Antibody mutations at a site on holo-[acyl-carrier-protein] synthase

A surface rich in charged and amide side chains is already well served by water, so a binder must make up for the hydrogen bonds it displaces. That is the problem at this site on holo-[acyl-carrier-protein] synthase from Salmonella enteritidis PT4. All structures and binding outcomes here are computed predictions, not measurements.

Target: MAILGLGTDIVEIARIEAVISRSGERLARRVLSDNEWAIWETHQQPVRFLAKRFAVKEAAAKAFGTGIRNGLAFNQFEVFNDELGKPRLRLWGEALTLAEKLGVAHMHVTLADERHYACATVILES

Starting antibody Fv: VH: EVQLVQSGAEVKKPGESLKISCKGSGYIFTSRWIAWVRQMPGKGLEWMGMIYSKDQDTRYSPSFQGQVTISADKSITTAYLQWSSLKASDTAMYYCARANEENFNILDYWGQGTLVTVSS VL: DIVMTQTPLSSPVTLGQPASISCRSSQSLQNSSKINYLSWLQQRPGQPPRLLIYKASDRASGVPDRFSGSGAGTDFTLKISRVEAEDVGVYYCMQNLQGPYTFGGGTKVEIK

A model of the two together, with the target as the first chain:
């Protein structure tokens, strides 16, 4: 068992709020999977929800080392919380294919937020 | 296992203050909202409001805004419902429930209830 | 506020026979993804409410398959295919689409 990748990202919540104010739902459409979108539409804290998801997906892209390119898209990295409230990551499409090719067996996600920032860390492991 | 354990029954007089509690365990308390639901004797259910203990974001039904205070102490994983001045019409069963925004705002776990009786 | 109207108010049922409970909302409970924000709760005598059904048709964990939910938009139905003694209680629909969240008036299921 080895660590295949590690990524972290910090997102300013006000920046996400400003993007939503300027361009409406366009960022959410690019970032969120269909399942996440369905939740986001009625979420009580939509700006924070999007900021947290964005941080996790950026951290995941850094952990893979590829960035969001070459067929990868943010909506292929789905974040959900399990019954205990622990964040988890599910992959679709090209993200799933890449993870399988690299031998990723486990993904670990942690997420923290404060008044102004959301921070996420992703570890990929064989 | 997820549990919500509420404080015991209360018998009060009009004009008195009261604070009842709901202690969550078996999950990450700051990851979910806690809702309060009133059930007057022989009546149905009324959503009073909810709180997200991570940042204290608090939402009230318009019918209860200004009538109660919802609060939480995340260090002891406890949510509270509080009256500054009880009325006889506050006599009811009060439930806390865990609200899950990640599963379409459902109330998936409920406390056992706290009976509040307000009589002169 | 979204008004939830339940019928019937009381449903006396012979053991082993079906029961059907209707719930109507004053406006659509569907979001743009076509998900219906409608839950069904069961309250047995002397007990707190318990989640039975969410998203109009999905059974909560541990709920027997004799309970089923159907409907979309503004019209929803909870069915119990064969009523058992433990199913006695009051059933509520609840909308989870927008605050304030609101409940139907309840339907009492009882054995006759």
């Amino acid at each position: 068992m080895a660590i295949l990748g590690l990524g972290t990202d910090i997102v300013e919540i006000a920046r996400i709020e400003a993007v939503i104010s300027r361009s409406g739902e366009r960022l959410a459409r690019r970032v969120l999977s269909d399942n996440e979108w369905a939740i986001w539409e009625t979420h009580q804290q939509p700006v924070r929800f999007l900021a947290k998801r964005f941080a996790v997906k950026e951290a995941a892209a850094k952990a893979f080392g590829t960035g969001i390119r070459n067929g990868l898209a943010f909506n292929q990295f789905e974040v959900f919380n399990d019954e205990l409230g622990k964040p988890r990551l599910r992959l679709w499409g090209e993200a799933l294919t890449l993870a399988e090719k690299l031998g990723v067996a486990h993904m670990h996600v942690t997420l923290a937020d404060e008044r102004h920032y959301a921070c996420a860390t992703v570890i990929l492991e064989s | 296992e997820v549990q919500l354990v509420q404080s015991g029954a209360e018998v009060k007089k009009p004009g008195e203050s009261l604070k009842i509690s709901c202690k969550g365990s078996g999950y990450i308390f700051t990851s979910r909202w806690i809702a309060w639901v009133r059930q007057m004797p022989g009546k149905g259910l009324e959503w009073m409001g909810m709180i997200y203990s991570k940042d204290q974001d608090t939402r009230y039904s318009p019918s209860f805004q200004g009538q109660v205070t919802i609060s939480a102490d995340k260090s002891i994983t406890t949510a509270y419902l509080q009256w500054s001045s009880l009325k006889a019409s506050d006599t009811a069963m009060y439930y806390c429930a865990r609200a899950n925004e990640e599963n379409f705002n459902i109330l998936d776990y409920w406390g056992q209830g706290t009976l509040v009786t307000v009589s002169s | 506020d979204i008004v939830m109207t339940q019928t019937p108010l009381s449903s006396p049922v012979t053991l082993g026979q079906p029961a059907s409970i209707s719930c109507r909302s004053s406006q659509s409970l569907q979001n743009s993804s076509k998900i219906n924000y409608l839950s069904w709760l069961q309250q047995r005598p002397g007990q707190p409410p318990r989640l039975l059904i969410y998203k109009a048709s999905d059974r909560a964990s541990g709920v027997p398959d004799r309970f089923s939910g159907s409907g979309a938009g503004t019209d929803f139905t909870l069915k119990i295919s064969r009523v058992e003694a433990e199913d006695v209680g009051v059933y509520y629909c609840m909308q989870n689409l927008q605050g304030p969240y609101t409940f139907g008036g309840g339907t009492k299921v009882e054995i006759k």

H: and L: mark the antibody's heavy and light chains, each numbered sequentially, and unprefixed residues belong to the target. Every design is made from, and compared with, the best so far, called the template.

What do H:I28F, H:K54E and H:E102N do to binding? They weaken predicted binding greatly. In the template, H:I28 lies against L84 and G85, while H:K54 and H:E102 form salt bridges with D113 and R53, respectively. Losing both charge pairs may be to blame, but the mutant cannot be placed reliably.

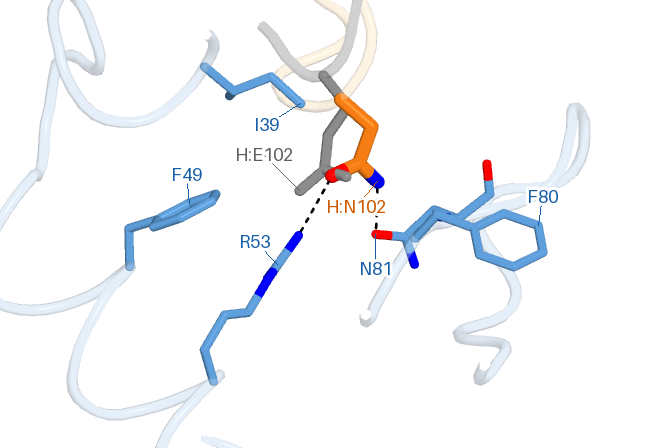
H:E102N is shown with F49, R53 and N81, with the old side chain gray, the new one orange and target residues blue. These views use one predicted model apiece and draw its polar contacts as dashes; the description keeps to bonds found in a majority of the models.

In which direction does L:G99L push binding? Upward, by prediction, and this design becomes the template. Glycine makes no lasting contact from CDR-L3, whereas leucine reaches Q44 and probably helps by burying more of it.

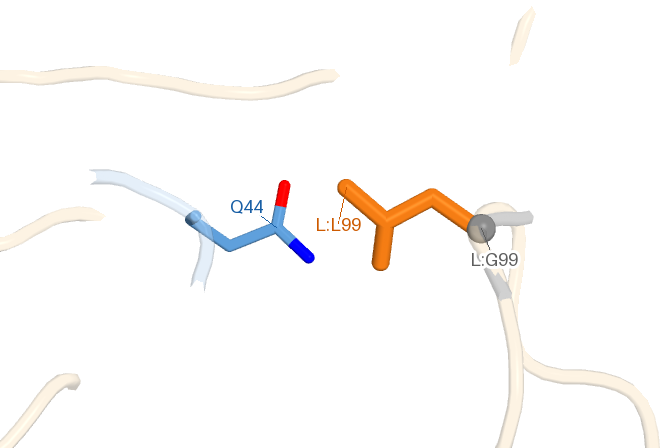
L:G99L is shown with Q44.

Does H:D57G make this antibody a better binder? No, it is predicted to be slightly worse. Glycine cannot replace the aspartate's hydrogen bond from CDR-H2 to Q45. The cost may be small because H:D55 also bonds to Q45.

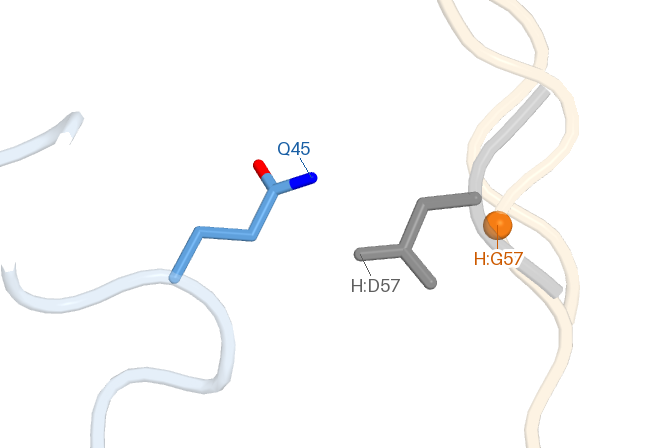
H:D57G is shown with Q45.

Any binding penalty from H:E101A? None is predicted, and no bonus either. This CDR-H3 glutamate hydrogen-bonds to H43 and the Q44 backbone, while alanine only rests against H43. Those bonds may be worth little more than bonds to water.

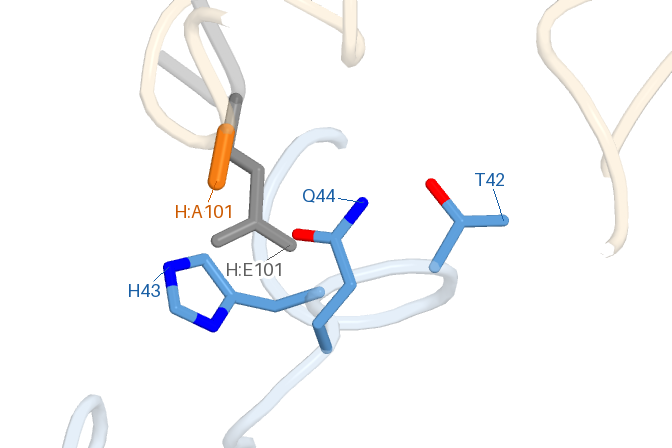
H:E101A is shown with T42, H43 and Q44.

What does H:E101H do to binding? It weakens predicted binding. Histidine, like alanine, keeps only the packing against H43, but now neighbouring H:E102 loses its hold on N81. The bulky ring may be displacing the loop.

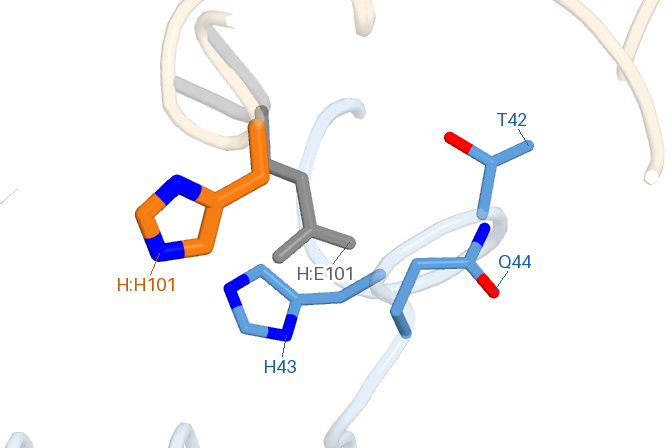
H:E101H is shown with T42, H43 and Q44.

In which direction does H:R32F push binding? Sharply upward in the prediction, making this the template. Arginine's hydrogen bond from CDR-H1 to the D82 backbone gives way to a ring lying against L84 and G85, and H:S31 gains a bond to the G85 backbone. This leucine and glycine patch appears to suit a flat, nonpolar partner.

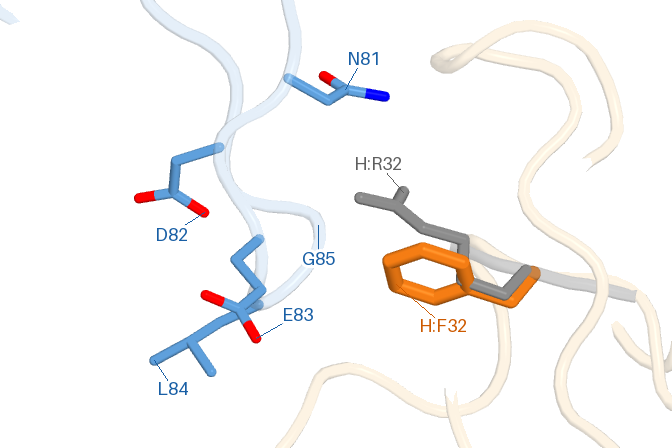
H:R32F is shown with D82, L84 and G85.

Do H:E102K, L:N31W and L:L99N make a better binder? No, a far worse one is predicted. They remove the side chains that pair with R53, bond to A38 and E41, and cover Q44, respectively. Lysine could repel R53, but the new pose is too uncertain to assign a cause.

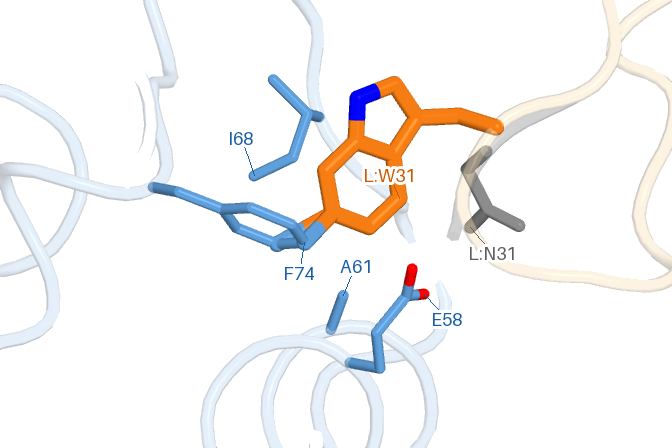
L:N31W is shown with E58, A61, I68 and F74, with the old binder overlaid on the new pose.

Any binding penalty from H:S31Y, H:K54N and L:L99S? Yes, a large predicted one. Tyrosine trades a backbone partner at G85 for one at L111, asparagine bonds to the side chain of D113 instead of its backbone, and serine loses touch with Q44. The new bonds apparently fail to repay the losses.

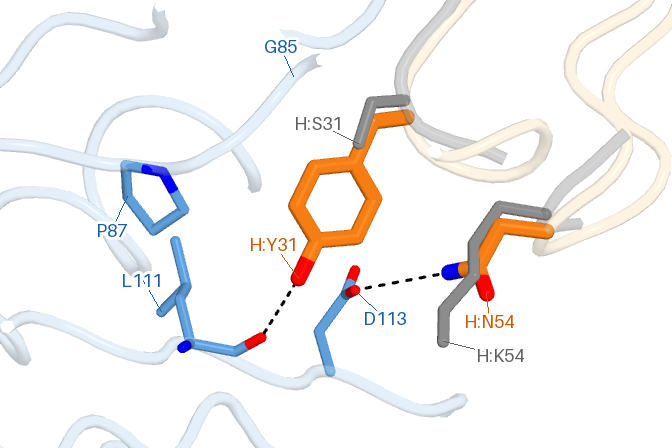
H:S31Y and H:K54N are shown with G85, P87, L111 and D113.

What do H:F32H, H:Y109K and L:L97Q do to binding? They weaken modelled binding. The more polar histidine leaves L84 and G85, and lysine loses tyrosine's bond and packing with E83 despite its complementary charge. Position L:97 only grazes T42 either way, so the heavy-chain changes are the likelier causes.

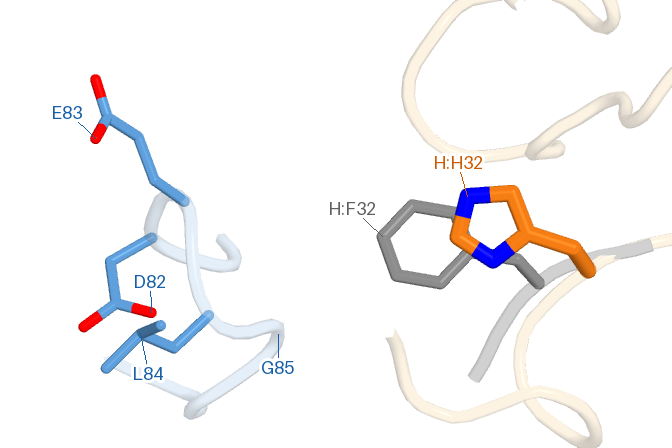
H:F32H is shown with D82, E83, L84 and G85.

In which direction do H:I28D, H:E101Q and L:N31V push binding? Downward, by prediction. Glutamine preserves the glutamate's contacts. Aspartate keeps the backbone bond to L84 but loses isoleucine's packing across L84 to K86, and valine gives up the bonds to A38 and E41. Either loss could matter.

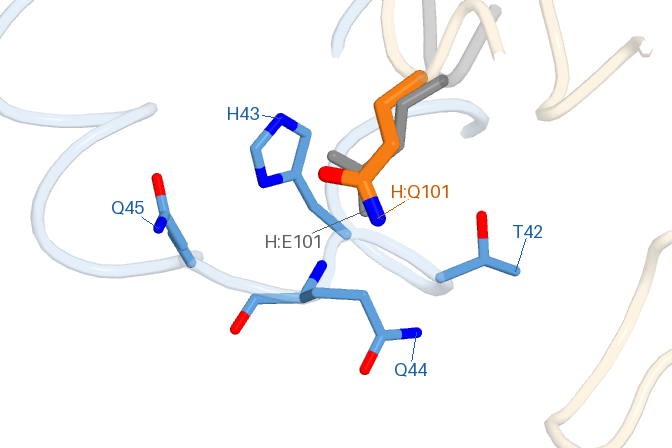
H:E101Q is shown with H43, Q44 and Q45.

Do H:K54Y, H:F104W and H:Y109N make a better binder? No, the prediction is far worse. Tyrosine extends from D113 to E114, and tryptophan adds A38 to the I39 contact, but the short asparagine loses E83. That loss, or H:S31 leaving G85, may outweigh the additions.

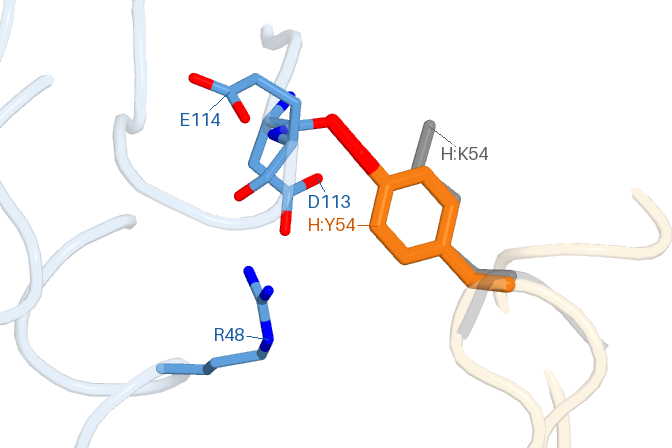
H:K54Y is shown with R48, D113 and E114.

Any binding penalty from H:K54S, H:D55I and H:E101I? Yes, a penalty is predicted. Serine still bonds to D113, H:I55 leaves Q45 for R48, E114 and R115, and H:I101 touches H43 and Q44 without hydrogen bonds. H:W33 and H:R59 also stop packing against Q44, which may contribute.

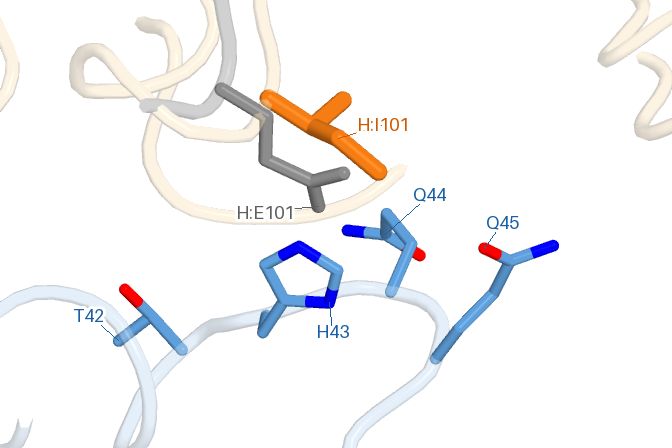
H:E101I is shown with H43, Q44 and Q45.

What do H:E101A, H:E102D and L:Y37L do to binding? Nothing notable; predicted binding holds steady. Alanine again keeps only H43, and leucine drops tyrosine's bonds to A38 and T42. Aspartate retains the R53 salt bridge, suggesting that either acid can serve at H:102.

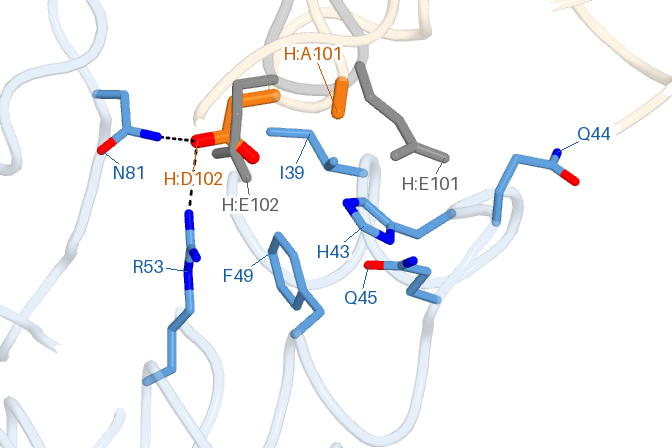
H:E102D and H:E101A are shown with H43, Q44, R53 and N81.

In which direction does L:Y37L alone push binding? Nowhere; the prediction stays about level, and the template is unchanged. Leucine makes no lasting contact, so the CDR-L1 tyrosine's bonds to T42 and the A38 backbone seem dispensable, perhaps offset as H:F104 and L:S33 settle against A38.

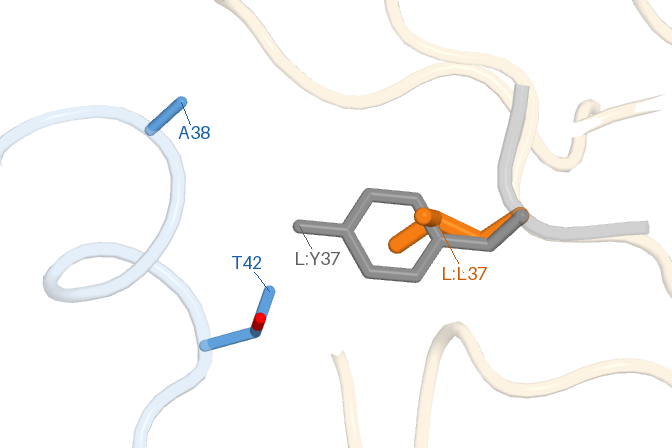
L:Y37L is shown with A38 and T42.

Do H:F104H, L:N31T and L:Y37L make a better binder? Yes, by prediction, and all three enter the template. Histidine exchanges packing against I39 for a hydrogen bond to T42, which leucine now only brushes. Threonine keeps the E41 bond but drops the one to A38. Histidine may take over tyrosine's role on this helix, though its effect cannot be separated from the others.

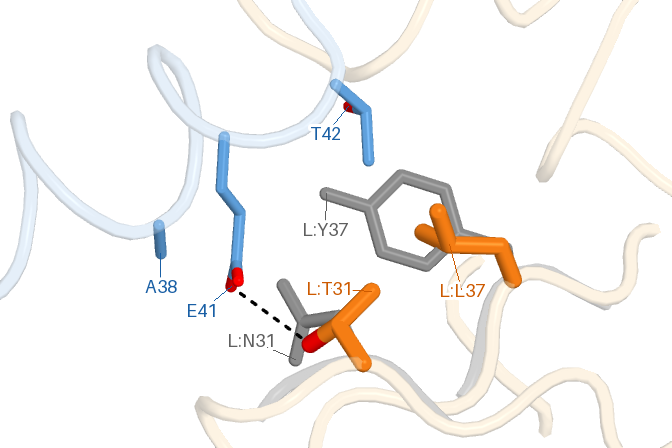
L:N31T and L:Y37L are shown with A38, E41 and T42.

Any binding penalty from H:I28T, H:Y52D and L:S33F? Yes, computed binding falls. Threonine adds a bond to L84 but stops covering G85 and K86, and aspartate bonds to Q45, which tyrosine only skims. Phenylalanine spreads over D34, W37 and A38, while both it and L:T31 lose their bonds to E41. The lost packing and E41 bonds are plausible causes.

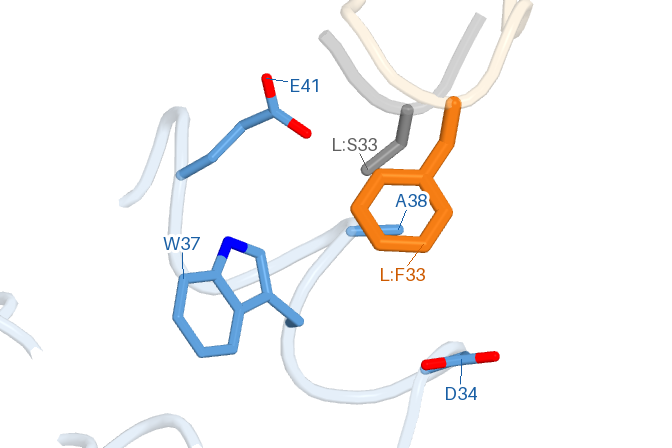
L:S33F is shown with D34, W37, A38 and E41.

What do H:D55G, H:E101I and H:H104I do to binding? They weaken predicted binding. Glycine loses the bond to Q45, H:I104 loses the bond to T42, and H:I101 holds H43 only through a backbone bond. Removing several polar partners at once probably costs more than the replacements return.

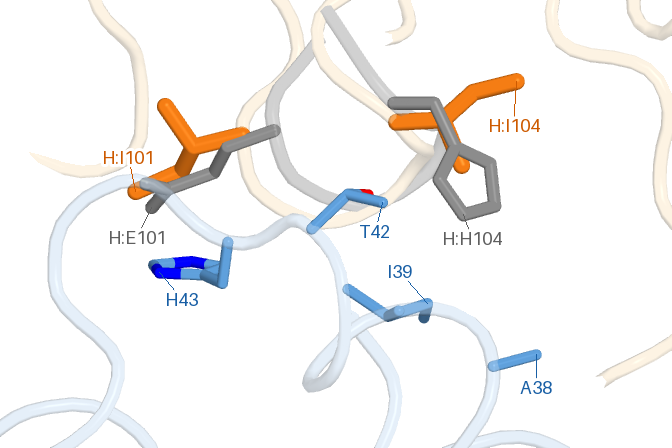
H:E101I and H:H104I are shown with A38, I39, T42 and H43.

In which direction does H:E101G push binding? Nowhere much in the prediction, so the template stays. A backbone bond to H43 replaces the glutamate's bond and packing there, again suggesting that this side chain is expendable.

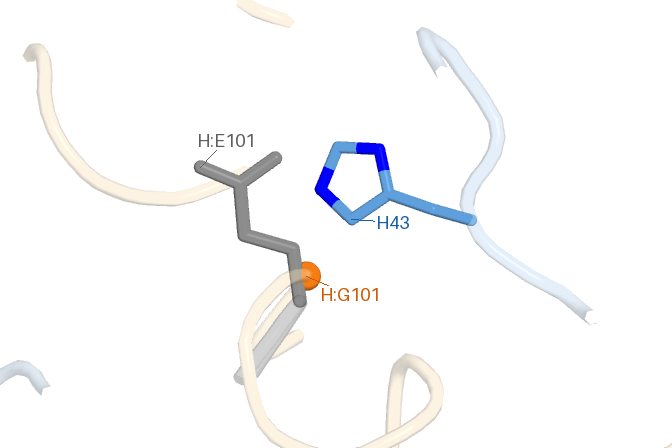
H:E101G is shown with H43.

The best design overall carries H:R32F, H:F104H, L:N31T, L:Y37L and L:G99L. It is predicted to bind far better than the start, with a confidently modelled interface.

Its sequence: VH: EVQLVQSGAEVKKPGESLKISCKGSGYIFTSFWIAWVRQMPGKGLEWMGMIYSKDQDTRYSPSFQGQVTISADKSITTAYLQWSSLKASDTAMYYCARANEENHNILDYWGQGTLVTVSS VL: DIVMTQTPLSSPVTLGQPASISCRSSQSLQTSSKINLLSWLQQRPGQPPRLLIYKASDRASGVPDRFSGSGAGTDFTLKISRVEAEDVGVYYCMQNLQLPYTFGGGTKVEIK

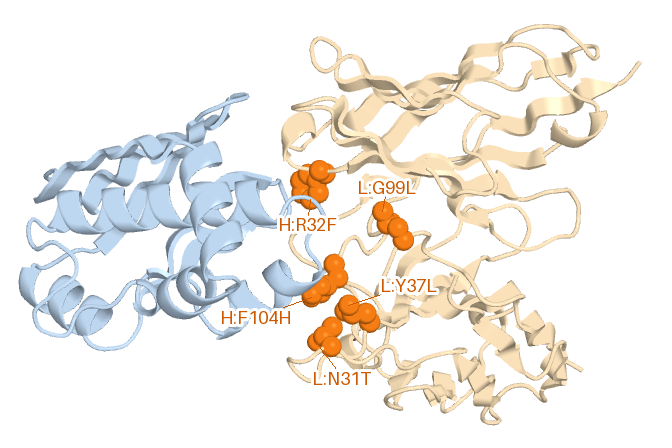
The final complex is shown with the target pale blue, the binder pale orange and side chains that differ from the start as orange spheres.

The predictions most clearly favor nonpolar cover at two places: phenylalanine at H:32 against L84 and G85, and leucine at L:99 against Q44. H:Y27 and H:I28 extend the first patch, and H:W33 and H:M50 the second. An aspartate at H:57 for Q45 helps slightly.

The remaining preferences rest mainly on combined mutations and are less certain. They favor an acid at H:102 for R53, tyrosine at H:109 for E83, lysine at H:54 beside D113, and aspartate at H:55 for Q45. Along the helix, they favor small hydrogen-bonding side chains at L:31 and L:33 for E41, with histidine at H:104 for T42 alongside leucine at L:37.

Position H:101 tolerates alanine or glycine, but histidine is disfavored. The predictions also argue against reversing the charges that face R53 and D113, or placing polar side chains at H:28, H:32 and L:99.